# An Antibody Fv Against Aspartate 1-Decarboxylase, One Side Chain at a Time

Our target was aspartate 1-decarboxylase, the enzyme that makes β-alanine for pantothenate synthesis. The site lay mostly on strands and loops, mixing valines, prolines and tyrosines with charged side chains and exposed backbone.

Here is the target: MLITVLKSKIHNARVTVCNVDYEGSLSLDEELIKQANLRPYEKVLVANVTNGERFETYIIPAPANSREVGLNGAAARSAVVGDRVIVMAFAMKEPDEEVDTTVLIMDEENNIKEVKKLKA

And here is the starting antibody Fv: VH: QVQLVQSGAEVKKPGASVKVSCKASGYISPSDRIHWVRQAPGQGLEWMGYIIPAIGFKKYAQNFQDRVTMTRDTSISTAYMELSRLRSDDTAVYYCARSNGGRGFGGIFFYWGQGTTVTVSS VL: DIVMSQSPSSLSASVGDRVTITCKSSQSLYFEFEDKNLLAWYQQKPGKSPKLLIYWADERASGVPDRFSGSGSGTDFTLTISSLQPEDFATYYCQQHHSDWTFGQGTKLEIK

Here is the predicted structure of the unmutated complex.
Amino acid sequence: MLITVLKSKIHNARVTVCNVDYEGSLSLDEELIKQANLRPYEKVLVANVTNGERFETYIIPAPANSREVGLNGAAARSAVVGDRVIVMAFAMKEPDEEVDTTVLIMDEENNIKEVKKLKA
Amino acid sequence: QVQLVQSGAEVKKPGASVKVSCKASGYISPSDRIHWVRQAPGQGLEWMGYIIPAIGFKKYAQNFQDRVTMTRDTSISTAYMELSRLRSDDTAVYYCARSNGGRGFGGIFFYWGQGTTVTVSS
Amino acid sequence: DIVMSQSPSSLSASVGDRVTITCKSSQSLYFEFEDKNLLAWYQQKPGKSPKLLIYWADERASGVPDRFSGSGSGTDFTLTISSLQPEDFATYYCQQHHSDWTFGQGTKLEIK
Repeated sequence: MLITVLKSKIHNARVTVCNVDYEGSLSLDEELIKQANLRPYEKVLVANVTNGERFETYIIPAPANSREVGLNGAAARSAVVGDRVIVMAFAMKEPDEEVDTTVLIMDEENNIKEVKKLKA
Repeated sequence: QVQLVQSGAEVKKPGASVKVSCKASGYISPSDRIHWVRQAPGQGLEWMGYIIPAIGFKKYAQNFQDRVTMTRDTSISTAYMELSRLRSDDTAVYYCARSNGGRGFGGIFFYWGQGTTVTVSS
Repeated sequence: DIVMSQSPSSLSASVGDRVTITCKSSQSLYFEFEDKNLLAWYQQKPGKSPKLLIYWADERASGVPDRFSGSGSGTDFTLTISSLQPEDFATYYCQQHHSDWTFGQGTKLEIK
């Protein structure tokens, strides 16, 4: 039996750009992708803390160290620039398998304030 | 139709601060950035940082992080750059420049202000 | 920071000449996910603000004459002016817009 657990979380990121005319995605600073143990095109759940919206999308990279968090296409309808979001990725595992979970806690300018390493 | 108009020339003494303004006209997207770039006499261009005026989000160049402050007043469509603890080698022309936000556009300076000459001398 | 190196630092040429200016970055400017090289070229005349010529290494900005062209990828880039005009005598800067925005030292193009 497989169970689904949290693999990666970016907590409290600030939306810096919304482009409704681009293909639907979350663009994310490539360094944040690496630090969060994410992959380009990985499926994520985005929870908008500011307005309560939740939606699924996929990640595309933005330039490393840009601090960009961008919502594109239909996802751009669920946020405005300045909103705070939580980005979550999940993994499937056997119950007794161990998954390394990475959580990034962000500051007001999308710097990493803290990195938490957990076991799921 | 986008236009960036900067404040006038400044003469300052070492140790003082200077605050340069950049008024934007024309359409401004909430994702748009105002960058600051300086040029010392006879020298090249040096990026100092940017602000997203709609929300006050800032990123400073490492060399300026401890001396620069970027702010804005959205009611008058104006961005500001303040440089503190001035030295003689801060003598330069200071430009504001506008870029779009997002996916490959975030550092292309499509529009430039006319420049503001700051002279730091005893 | 990504270091940008331009060559030559200065260049003398005549009206009608074809000139090339090169720019090399300390790391690749190719951004796979947009399929773009994040490199721009600017022209600056004395006492004036810089003016955008080329972005994404090879895209001419609006209003820039056809004689200006950009090429290159990865770490090596070239600005070409196919037939110099009197108004082209200026200083030219490359700029990476991959991260932390850095400029080359400039190439001054003078009348021979």

All structures and binding effects were computed, and none was tested experimentally. Numbering runs sequentially along each chain, and antibody residues are marked heavy or light. Each variant made one replacement in the baseline, meaning the best design up to that point.

## Heavy CDR-H1 and light CDR-L3

Let's begin with heavy Ser31Val, where predicted binding suffered badly. The serine had rested against target Val17 and hydrogen-bonded to the backbone of target Cys18. Valine is branched and has no hydroxyl, so it may have fitted poorly, but the variant gave no reliable structure to check. Serine stayed.

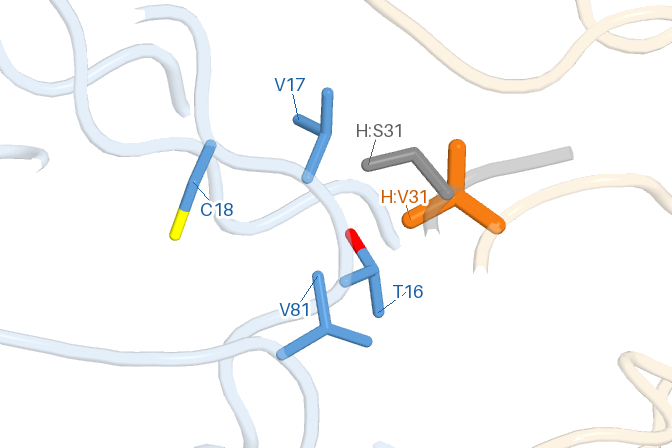
Heavy Ser31Val near target Thr16, Val17, Cys18 and Val81, with the old side chain gray, the new one orange and target residues blue. Each close-up shows one of several predicted models, with close polar atoms joined by dashes; the text goes by what most predictions agree on, which may be fewer bonds.

Relative to the baseline, light Ser99Arg did not appreciably alter the modelled association. Serine had only grazed target Ala64, and arginine merely brushed that residue and target Asn65. The extra length apparently found little to hold, and we kept serine.

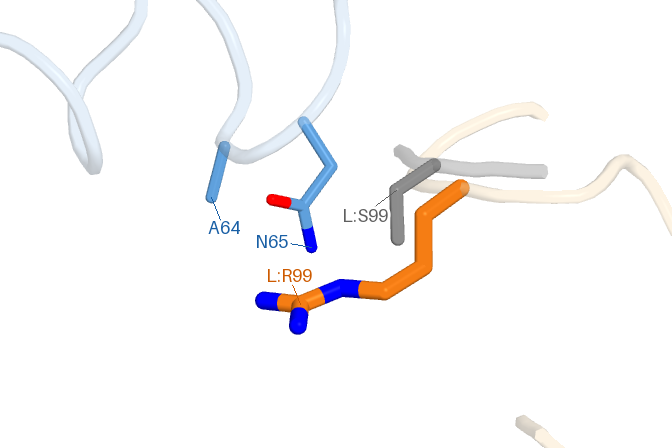
Light Ser99Arg beside target Ala64 and Asn65.

## Heavy CDR-H2 and neighboring CDR-H1

Next came heavy Phe57Leu, and the result was a tighter predicted binder than the baseline. The ring had lain against target Thr16, Arg67, Glu109 and Asn110, and leucine retained only the last two. Meanwhile, heavy Tyr50 gained a hydrogen bond to the backbone of target Ser66. Perhaps a smaller, still hydrophobic side chain let the loop settle better. This variant became the baseline.

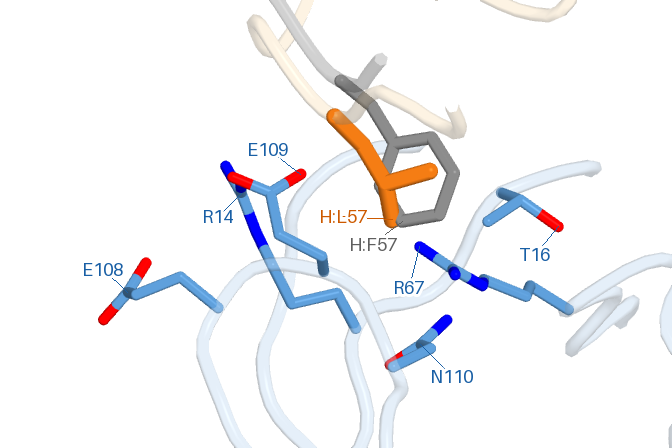
Heavy Phe57Leu among target Thr16, Arg67, Glu109 and Asn110.

In heavy Leu57Thr versus that baseline, the computed advantage went to the baseline by a wide margin. Threonine still met target Glu109 but lost target Asn110. It was probably too short and polar to replace leucine's hydrocarbon surface, which can pack even against the carbon atoms of polar residues.

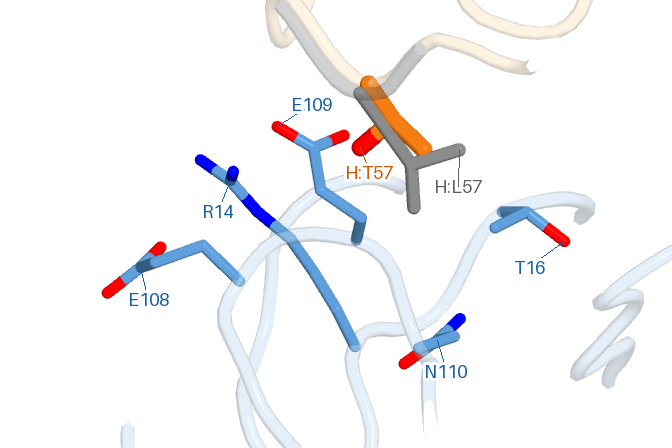
Heavy Leu57Thr with target Glu108, Glu109 and Asn110.

Following heavy Lys58Asn, the antibody was predicted to bind more weakly. Both residues hydrogen-bonded through their backbone to target Arg67 and Glu109, so those bonds did not explain the drop. Losing a positive charge near the glutamate was a plausible cause, and lysine remained.

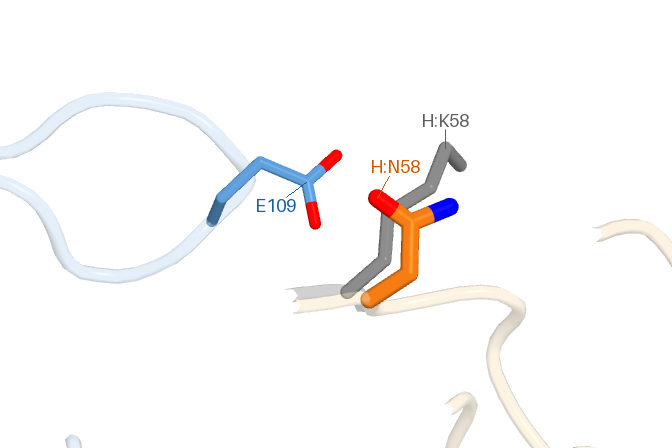
Heavy Lys58Asn next to target Glu109.

As for heavy Ser31Thr, modelled binding suffered. In this baseline the serine simply leaned on target Val17, and threonine did likewise. Heavy Lys58 even gained a salt bridge to target Glu109. The contacts offered no explanation, but threonine and valine both branch next to the backbone, a shape this position may have disfavored.

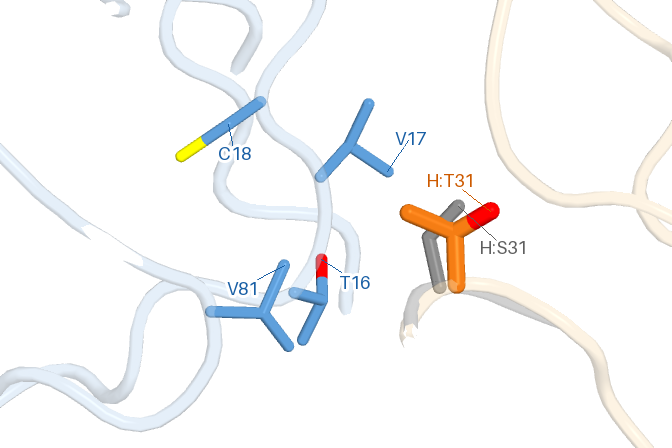
Heavy Ser31Thr alongside target Thr16, Val17 and Cys18.

Compared with the baseline, heavy Ile55Leu weakened the predicted association. Its backbone hydrogen bond to target Arg14 survived, as did packing against target Arg14 and Val81, but leucine traded target Gly82 for Thr16. Since these side chains are isomers, the preference likely came down to shape. We retained isoleucine.

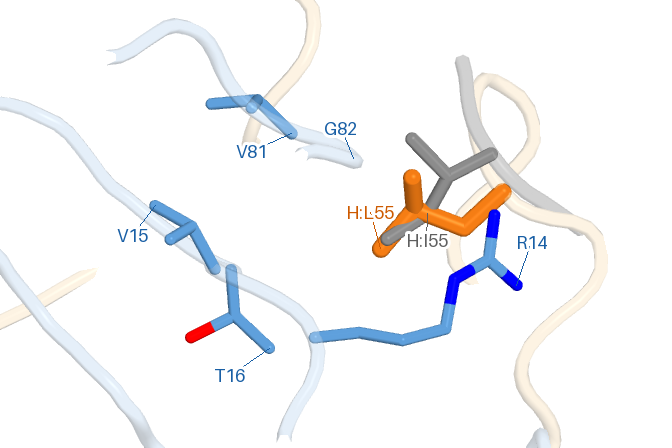
Heavy Ile55Leu among target Arg14, Thr16, Val81 and Gly82.

## Light CDR-L1 and heavy CDR-H3

We then evaluated light Phe33Tyr, and the resulting antibody was expected to bind more tightly than the baseline. Either ring sat against target Pro40, Tyr41 and Pro61, natural partners for an aromatic face. Nearby, light Leu38 picked up contact with target Pro63. The added hydroxyl showed no hydrogen bond to the target, so the benefit may have come from a shift in how the loop sat. Tyrosine was carried forward.

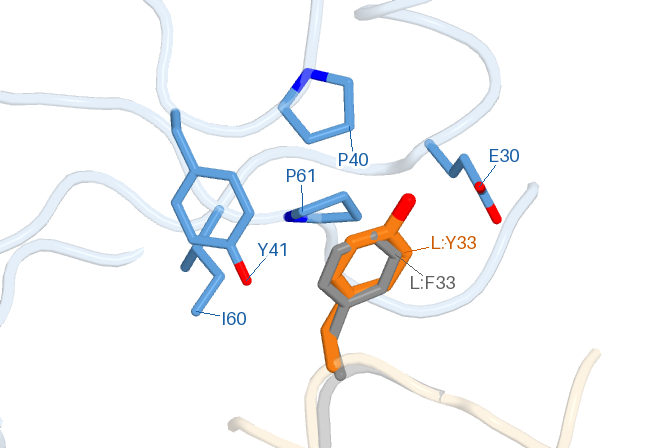
Light Phe33Tyr with target Pro40, Tyr41 and Pro61.

With heavy Gly106Tyr set against the updated baseline, the predicted advantage went to the variant. Glycine had made no lasting contact, whereas tyrosine lay across target Pro63, Ser66 and Glu68. Heavy Arg33 gained a hydrogen bond to the backbone of target Ser66. The backbone of heavy Arg103 switched its hydrogen bond from target Glu68 to Tyr22, while that of heavy Gly102 took up target Glu68. The ring seemed to fill unused space and reorganize its neighbors, and it joined the baseline.

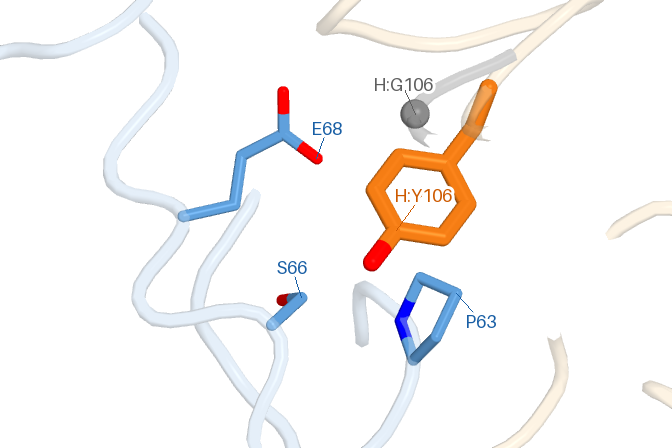
Heavy Gly106Tyr beside target Pro63, Ser66 and Glu68.

After heavy Gly102Leu, the antibody was computed to bind far more weakly. Glycine's backbone hydrogen bond to target Glu68 gave way to glancing contacts with target Val17, Asn19 and Tyr22, and heavy Arg33 lost its bond to target Ser66. The loop probably needed glycine's small size or backbone freedom here, and glycine stayed.

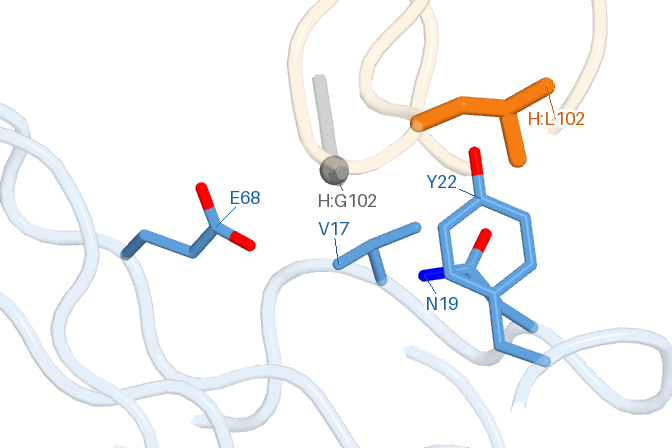
Heavy Gly102Leu near target Val17, Asn19, Tyr22 and Glu68.

## Across the heavy loops and light CDR-L3

Turning to heavy Leu57Ile, predicted binding was essentially unaffected. Isoleucine kept target Glu109 and exchanged target Asn110 for Arg14. Heavy Ile55 shifted from target Gly82 to Thr16, and the charge of heavy Lys59 no longer sat close to that of target Arg67. These changes may have balanced out, suggesting that either medium-sized aliphatic residue suited the position. The baseline kept leucine.

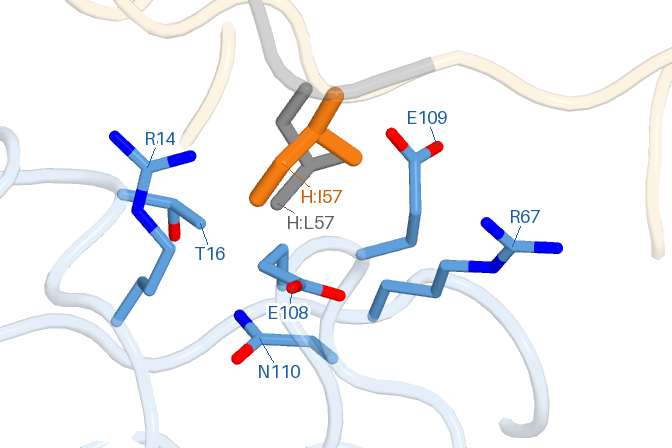
Heavy Leu57Ile among target Arg14, Glu109 and Asn110.

Relative to the baseline, heavy Gly101Tyr weakened the modelled association. Glycine had skimmed target Val17 and Glu68, while tyrosine pressed against target Ser66 and Glu68, and heavy Ser31 gained a hydrogen bond to the backbone of target Thr16. However, heavy Gly102 lost its backbone bond to target Glu68, which may have outweighed those gains. The replacement was dropped.

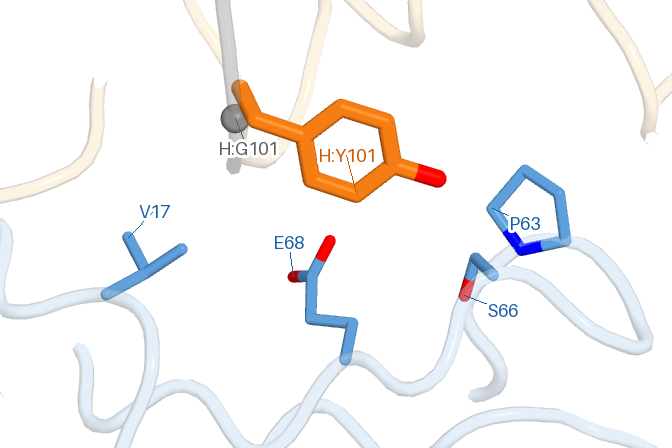
Heavy Gly101Tyr with target Val17, Ser66 and Glu68.

Then came heavy Ser31Ala, which gave about as tight a predicted binder as the baseline. Alanine touched target Val17 just as serine had. Set beside valine and threonine, this suggested that smallness mattered more than the hydroxyl. Serine remained in place.

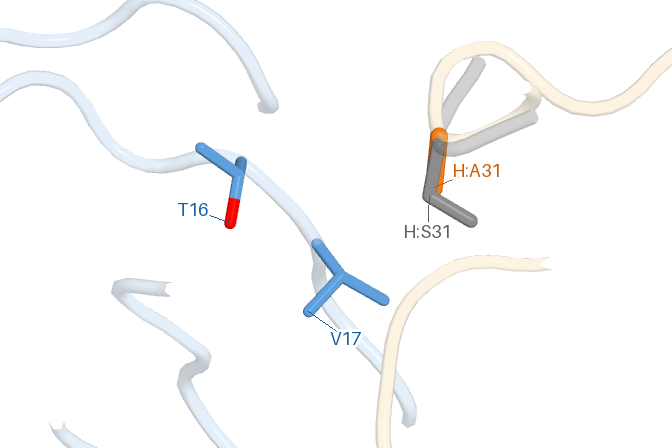
Heavy Ser31Ala beside target Thr16 and Val17.

Heavy Lys59Gln versus the baseline was roughly a tie in computed binding. Glutamine still lay against target Arg67 but lacked lysine's hydrogen bond to the backbone of target Asn65, and heavy Tyr50 lost its bond to target Ser66. Removing a positive charge beside the arginine may have compensated. We stayed with lysine.

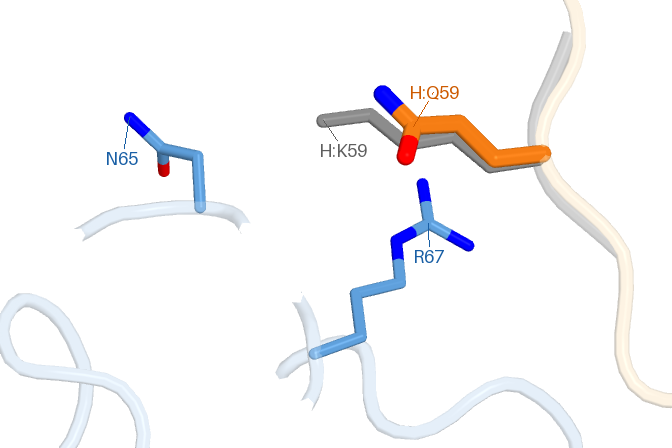
Heavy Lys59Gln near target Asn65 and Arg67.

Following light Ser99Arg, now made in the current baseline, the antibody was expected to bind about as strongly as before. Serine had faint contacts with target Ala64 and Asn65, and arginine added only another, with target Glu31. No salt bridge emerged, and the replacement was not kept.

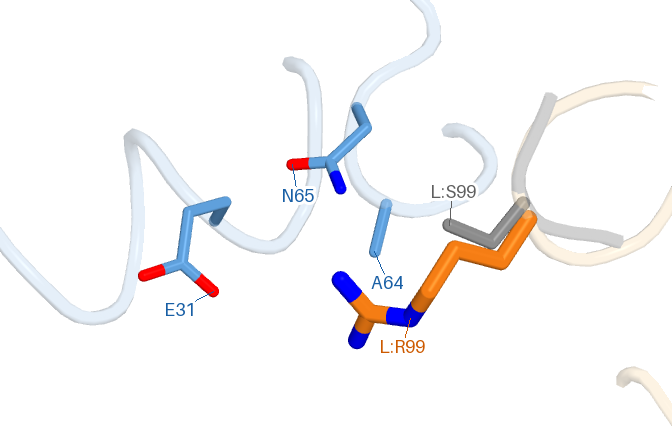
Light Ser99Arg with target Glu31, Ala64 and Asn65.

In the case of heavy Lys59Ile, predicted binding suffered severely. Like glutamine, isoleucine kept contact with target Arg67 while losing the positive charge and the bond to target Asn65, so those losses alone could not explain it. This time heavy Arg33 lost its hydrogen bond to target Ser66. A branched, nonpolar side chain may have disturbed this polar patch.

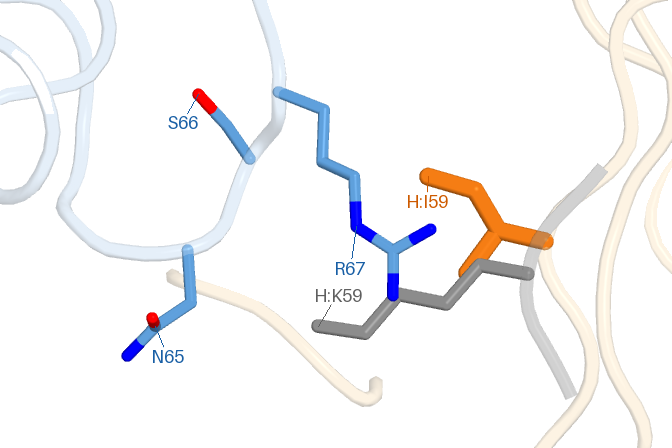
Heavy Lys59Ile alongside target Asn65, Ser66 and Arg67.

## The interface as a whole

The best design combined heavy Phe57Leu + heavy Gly106Tyr + light Phe33Tyr, and its predicted binding was far better than that of the start.

Here is its sequence: VH: QVQLVQSGAEVKKPGASVKVSCKASGYISPSDRIHWVRQAPGQGLEWMGYIIPAIGLKKYAQNFQDRVTMTRDTSISTAYMELSRLRSDDTAVYYCARSNGGRGFYGIFFYWGQGTTVTVSS VL: DIVMSQSPSSLSASVGDRVTITCKSSQSLYFEYEDKNLLAWYQQKPGKSPKLLIYWADERASGVPDRFSGSGSGTDFTLTISSLQPEDFATYYCQQHHSDWTFGQGTKLEIK

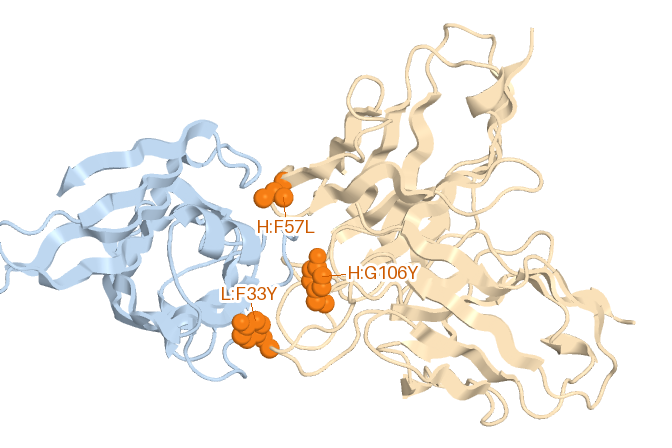
The final complex, with the target pale blue, the antibody pale orange and side chains that differ from the start as orange spheres.

So what did this target want? Along its prolines, the predictions favored aromatic rings: light Tyr33 on target Pro40 and Pro61, and heavy Tyr106 on target Pro63, Ser66 and Glu68. Light Phe31, never varied, covered target Pro61 through Pro63.

In CDR-H2, they favored isoleucine at heavy 55 against target Arg14, Val81 and Gly82, leucine or isoleucine at heavy 57, and lysine at heavy 58, which formed a salt bridge with target Glu109 in the final model. Heavy 59 did best with a long, polar side chain, either lysine or glutamine.

Elsewhere, they favored staying small, with serine or alanine at heavy 31 and glycine at heavy 101 and 102, while light 99 accepted serine and arginine alike. They argued against branching at heavy 31, phenylalanine or threonine at heavy 57, isoleucine at heavy 59, and added bulk in CDR-H3 that cost heavy Gly102 its backbone hydrogen bond to target Glu68.